The target was a bacterial serine/threonine protein kinase, possibly a single domain of it: MKRIKEACICQTLHFMLKEDVGHDYAVRVVRDEIKKYKESLENSKTKYKILEETEQADGSVIIKIKKQYNTAPVGSYLD

The starting binder was a 124-residue nanobody: QVQLVESGGGLVQAGGSLRLSCAASRRTVSISAMAWFRQAPGKEREFVAKINLISGSTTYGDSVKGRFTISRDNAEYLVYLQMDSLKPEDTAVYYCAAALSPGSDWSESYVDYWGQGTQVTVSS

The target site combined a helical surface, including Arg31, Lys38 and Glu42, with strand residues such as Tyr48, Lys49, Ile50 and Glu53. The binder's CDR1 loop reached both, CDR2 faced the helical part, and CDR3 lay mainly along the strand. Numbering is sequential along each chain, not by an antibody scheme.

All structures and binding outcomes here were predicted, not measured. Each trial modified the best design so far, called the incumbent.

## Trial 1: position 54

Changing isoleucine 54 to leucine appeared binding-neutral in the prediction. This CDR2 residue still rested against target Lys38 and Glu42 but lost touch with Glu39. The starting design remained the incumbent.

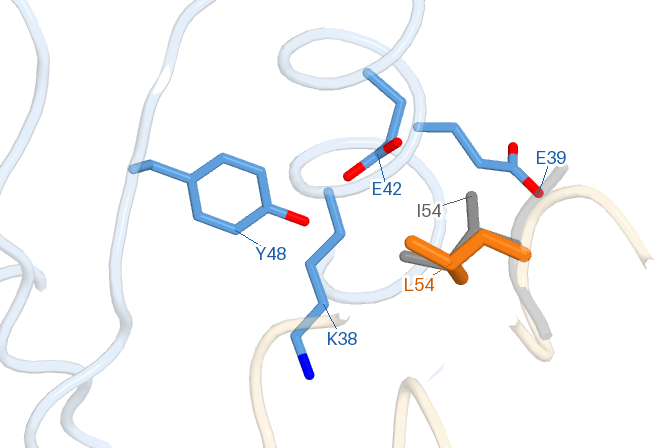
Isoleucine 54 (gray, old) to leucine (orange, new), with target Lys38, Glu39 and Glu42 in blue. Each close-up shows one of several predicted models, with close polar atoms joined by dashes; only those that persist from model to model count as bonds in the text.

## Trial 2: position 30

Carrying serine 30 to asparagine, the binder matched the incumbent's predicted affinity. This CDR1 position kept its backbone hydrogen bond to target Lys38 and exchanged its bonds to Glu53 for contact with Ile34. The trade was apparently even, and serine stayed.

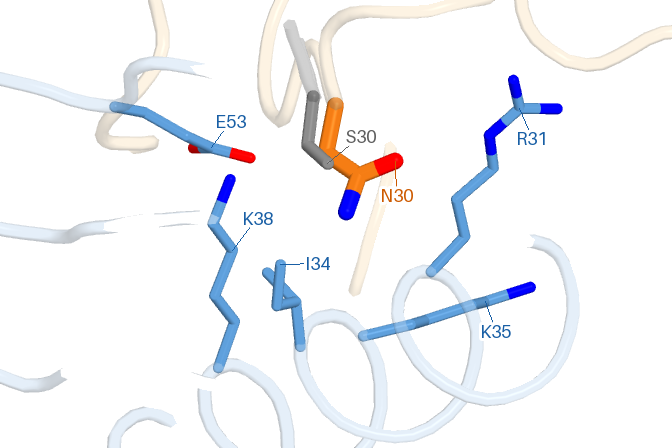
Serine 30 to asparagine, with target Ile34, Lys38 and Glu53.

## Trial 3: positions 28, 52 and 54

After threonine 28 to valine, asparagine 52 to proline and isoleucine 54 to threonine, predicted affinity was reduced. No reliable complex emerged. Proline could not have reproduced Asn52's hydrogen bond to target Glu42, but blame could not be assigned to one substitution.

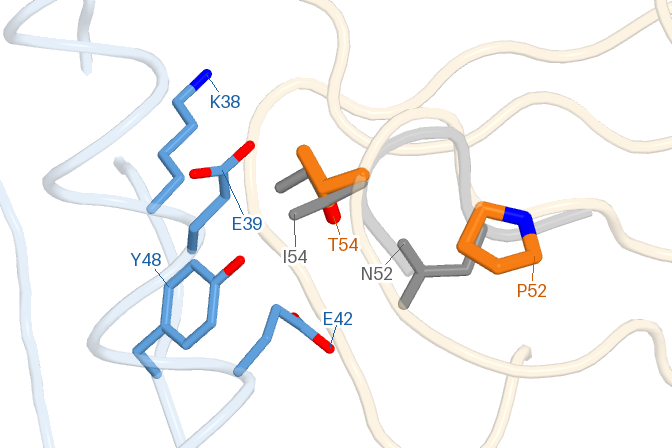
Isoleucine 54 to threonine and asparagine 52 to proline, laid onto the earlier pose near target Lys38 and Glu42.

## Trial 4: positions 52, 100 and 110

Asparagine 52 to histidine, leucine 100 to glutamate and tyrosine 110 to asparagine together gave a looser predicted binder. Its placement was uncertain. In CDR3, Leu100 had lain against target Ile50 and Glu53, and Tyr110 against Lys49. A negative charge between a hydrocarbon and another acid was one plausible liability.

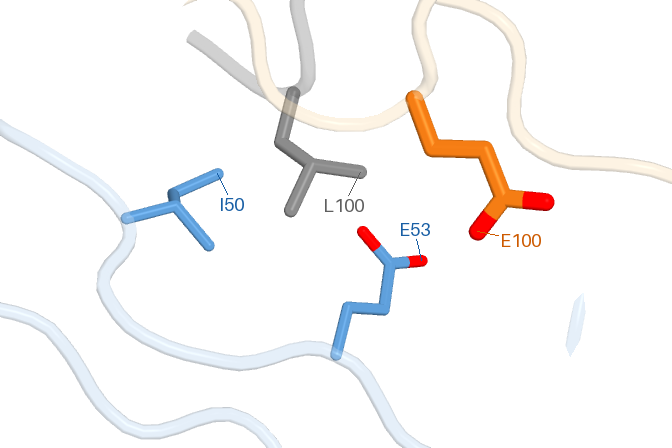
Leucine 100 to glutamate, with target Ile50 and Glu53.

## Trial 5: position 30

For serine 30 to arginine, weaker binding was computed. The binder could not be placed with confidence. A long, positive side chain probably suited neither the available space nor the nearby target Arg31, Lys35 and Lys38.

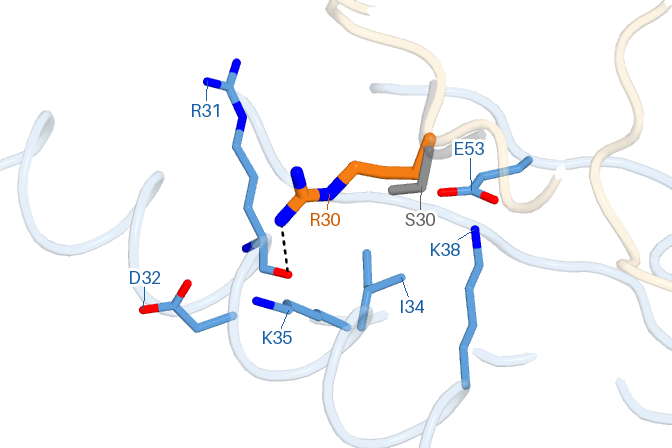
Serine 30 to arginine, with target Arg31, Lys35 and Lys38.

## Trial 6: position 28

Threonine 28 to tyrosine seemed to leave predicted binding unchanged. A backbone hydrogen bond from CDR1 to target Arg31 gave way to packing against Arg31, Glu55 and Val61, and binder Ser30 gained a hydrogen bond to Lys38. The broader contact brought no net benefit, so threonine stayed.

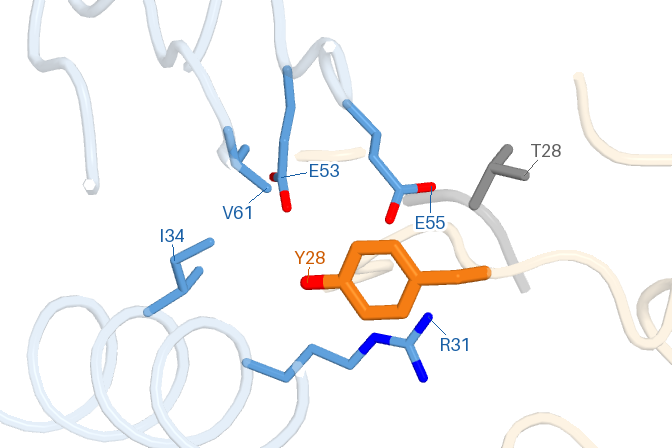
Threonine 28 to tyrosine, with target Arg31, Glu55 and Val61.

## Trial 7: positions 54, 101 and 109

With isoleucine 54 to glutamine, serine 101 to phenylalanine and serine 109 to glutamate, the modelled interaction was weaker than the incumbent's. No dependable structure resulted. Binder Ser101 had hydrogen-bonded to the backbone of target Ile50, which a phenyl ring cannot do, although the other substitutions may also have contributed.

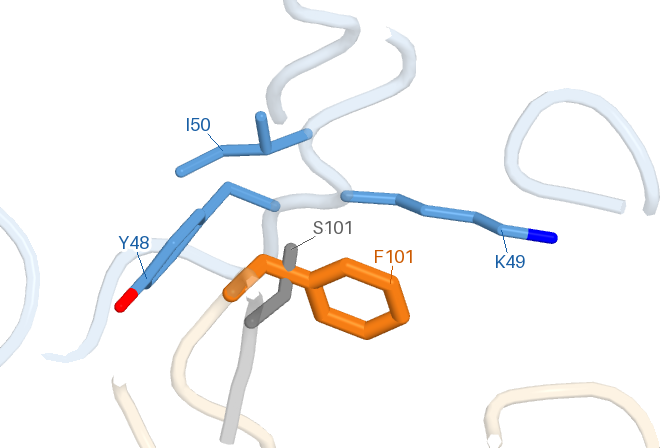
Serine 101 to phenylalanine, laid onto the earlier pose beside target Tyr48, Lys49 and Ile50.

## Trial 8: position 30

Predicted affinity improved after serine 30 to valine. The hydroxyl's bond to target Glu53 was lost, but the backbone bonds to Lys38 and Glu53 survived, and valine nestled against Arg31, Ile34, Lys35 and Lys38. Lysine and arginine have hydrocarbon stems, which probably explains why a compact nonpolar group suited this charged surface. Although binder Arg26 now approached the like-charged target Arg31, this design became the incumbent.

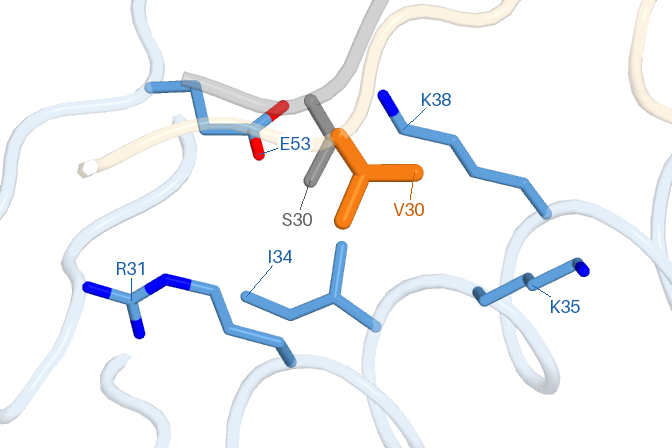
Serine 30 to valine, with target Arg31, Ile34, Lys35 and Lys38.

## Trial 9: positions 29, 30 and 100

Valine 29 to alanine, valine 30 to leucine and leucine 100 to asparagine produced a far looser predicted binder. The complex was not confidently modelled. The substitutions jointly altered nonpolar side chains touching target Glu53, Ile34 and Ile50, so their separate costs were unknown.

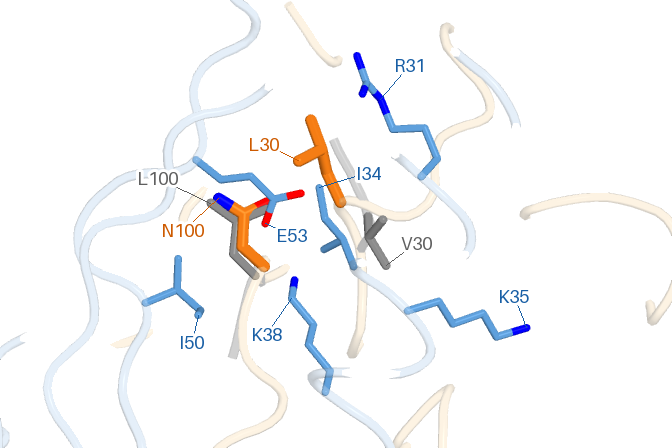
Valine 30 to leucine and leucine 100 to asparagine, laid onto the earlier pose near target Ile34, Ile50 and Glu53.

## Trial 10: position 101

Serine 101 to threonine gave weaker computed binding. Contact with target Tyr48 and the hydrogen bond to Ile50's backbone persisted. Neighboring CDR3 residues gained contacts with target Glu52 and Glu42, while binder Val30 lost Lys35 and Arg26 moved away from Arg31. These mixed changes did not explain the decline.

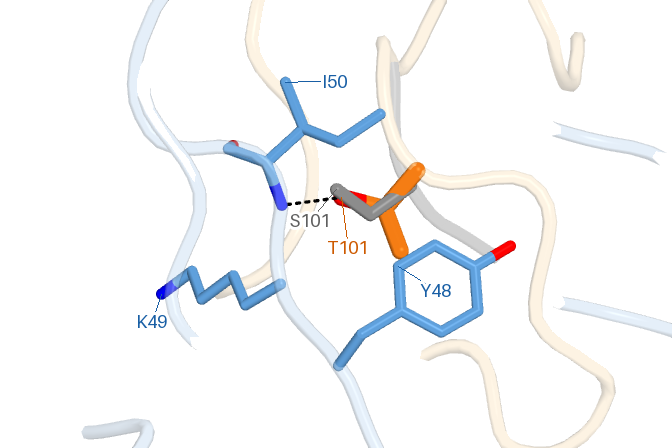
Serine 101 to threonine, with target Tyr48, Lys49 and Ile50.

## Trial 11: position 101

Serine 101 to glycine seemed to hurt predicted binding severely. No trustworthy pose remained. Glycine removed the hydroxyl directed at the target Ile50 backbone and may also have made CDR3 too flexible.

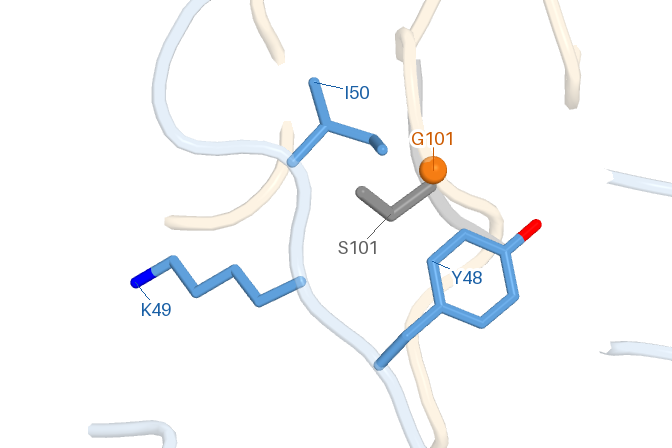
Serine 101 to glycine, with target Tyr48, Lys49 and Ile50.

## Trial 12: position 30

Carrying valine 30 to isoleucine, the binder formed a weaker predicted interaction than the incumbent. It kept its backbone bonds and packing against target Arg31, Ile34 and Lys38, but no longer touched Lys35. The extra carbon may have fitted the helical surface less well.

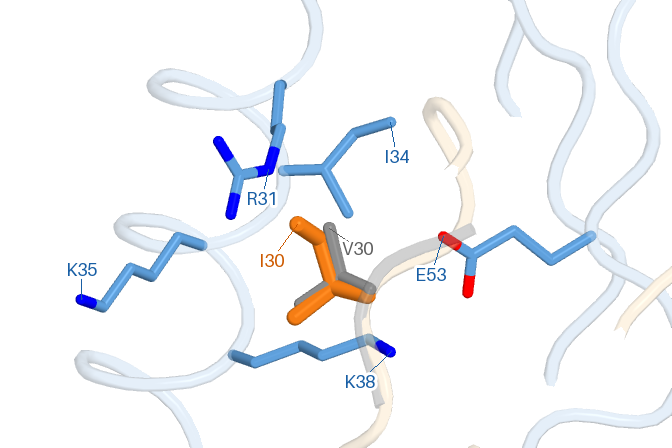
Valine 30 to isoleucine, with target Ile34, Lys35 and Lys38.

## Trial 13: positions 52, 55 and 101

After asparagine 52 to serine, serine 55 to arginine and serine 101 to threonine, predicted affinity improved. Binder Ser52 only grazed target Glu42, giving up a hydrogen bond. Position 55 in CDR2, previously without steady contact, now formed a salt bridge with Glu42 and a hydrogen bond to Asn43.

Binder Thr101 added contact with Lys49, and Pro102 with Lys38, Leu41 and Glu42, while Val30 lost Lys35 and Ile54 lost Glu42. Since threonine alone had fared worse, the new charge pair was a plausible explanation, though arginine was not tested separately. All three substitutions were carried forward.

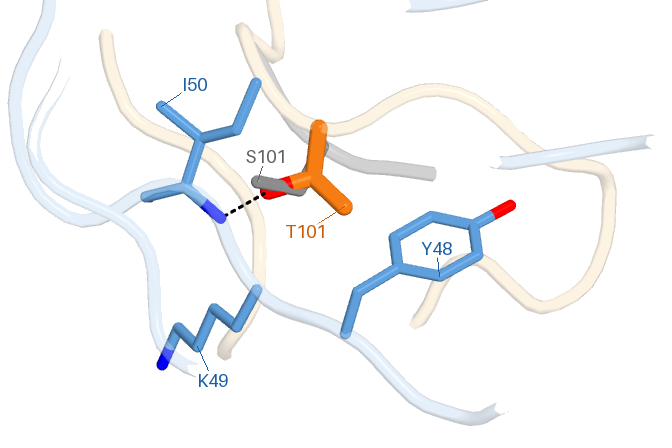
Serine 101 to threonine, with target Tyr48, Lys49 and Ile50.

## Trial 14: positions 33, 54 and 103

Alanine 33 to isoleucine, isoleucine 54 to leucine and glycine 103 to proline made a much looser predicted binder. Position 33 stayed off the interface, and Leu54 retained target Lys38 but lost Lys35 and Glu39. Gly103's backbone hydrogen bond to target Glu42 disappeared, as did binder Arg55's salt bridge and Ser32's bond to Lys38.

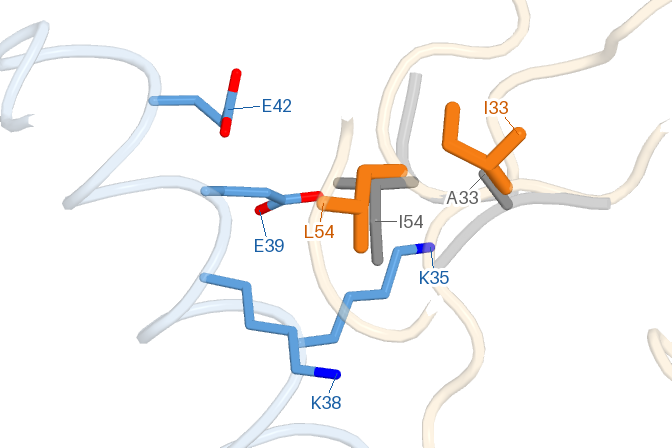
Isoleucine 54 to leucine and alanine 33 to isoleucine, with target Lys35, Lys38, Glu39 and Glu42.

## Trial 15: position 103

For glycine 103 to proline alone, far weaker binding was computed. Both the backbone bond and Arg55's salt bridge to target Glu42 vanished again, and binder Ile54 and Pro102 lost Lys38. Proline lacks an amide hydrogen and restricts the backbone, so it probably disrupted this CDR3 turn. It could by itself account for the preceding result.

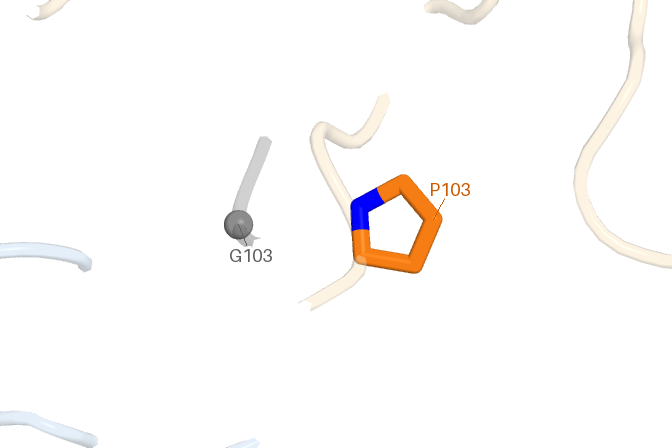
Glycine 103 to proline, with the old binder laid onto the new pose and no target residue close enough to draw.

## Trial 16: position 100

Leucine 100 to proline appeared very damaging to predicted binding. The binder had no well-defined position. Leucine had supplied a backbone hydrogen bond to target Lys38 and packing against Ile50 and Glu53, and proline's short, rigid ring could have disturbed both.

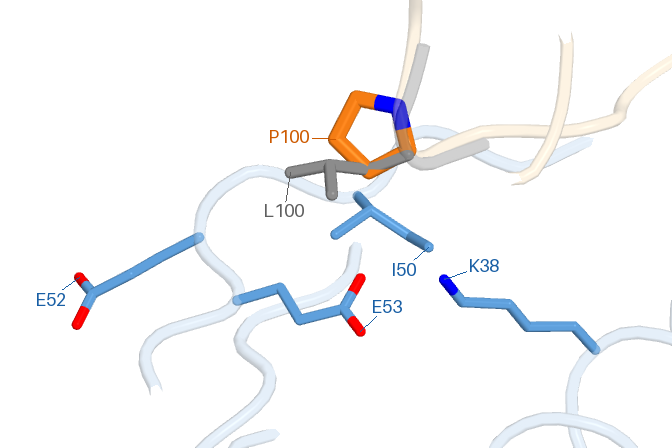
Leucine 100 to proline, with target Lys38, Ile50 and Glu53.

## Trial 17: positions 31, 33 and 54

Carrying isoleucine 31 to leucine, alanine 33 to isoleucine and isoleucine 54 to leucine, the binder formed a stronger predicted interaction. Neither CDR1 substitution touched the target steadily, and Leu54 met Lys35, Lys38 and Glu39 just as isoleucine had. The contacts offered no explanation, though the loops may have been better supported internally. This design became the incumbent.

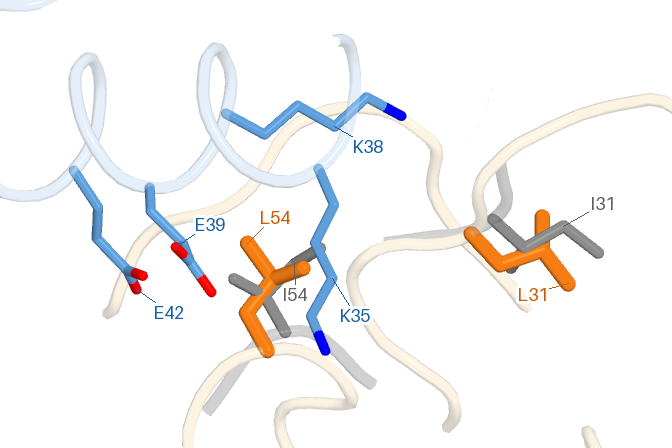
Isoleucine 54 to leucine and isoleucine 31 to leucine, with target Lys35, Lys38 and Glu39.

## Trial 18: position 27

Predicted affinity improved after arginine 27 to asparagine. This CDR1 residue kept its backbone hydrogen bond to target Arg31. With that contact unchanged, the gain may have come from removing a positive charge near the target's arginine. The substitution was retained.

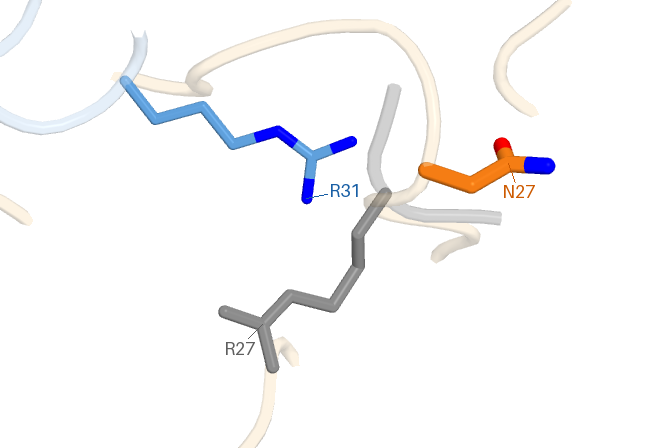
Arginine 27 to asparagine, with target Arg31.

## The resulting design

The best design had a confidently modelled interface and was predicted to bind far better than the start: QVQLVESGGGLVQAGGSLRLSCAASRNTVVLSIMAWFRQAPGKEREFVAKISLLRGSTTYGDSVKGRFTISRDNAEYLVYLQMDSLKPEDTAVYYCAAALTPGSDWSESYVDYWGQGTQVTVSS

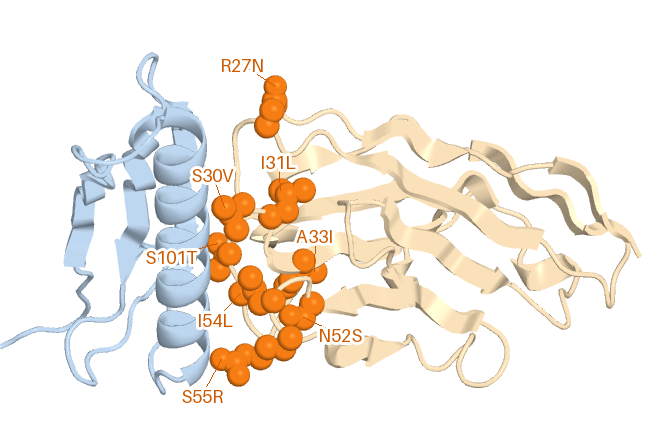
The final complex, with the target pale blue, the binder pale orange and side chains differing from the start as orange spheres.

In CDR1, the predictions favored compact, nonpolar valine at binder position 30, against target Ile34 and the stems of its basic neighbors. Isoleucine and arginine were less suitable there, and neutral asparagine was preferred to arginine at 27. In CDR2, they favored a branched hydrocarbon at 54, along target Lys35, Lys38 and Glu39. Arg55 paired with target Glu42, though its benefit was seen only in combination, as was that of binder Leu31 and Ile33.

In CDR3, the favored arrangement was leucine at 100 against target Ile50, a small hydroxyl side chain at 101 bonded to Ile50's backbone, Pro102 against Leu41 and Tyr48, and Gly103 bonded to Glu42. The substitutions most clearly to be avoided were glycine at 101 and proline at 100 or 103, each at a position that hydrogen-bonded to the target.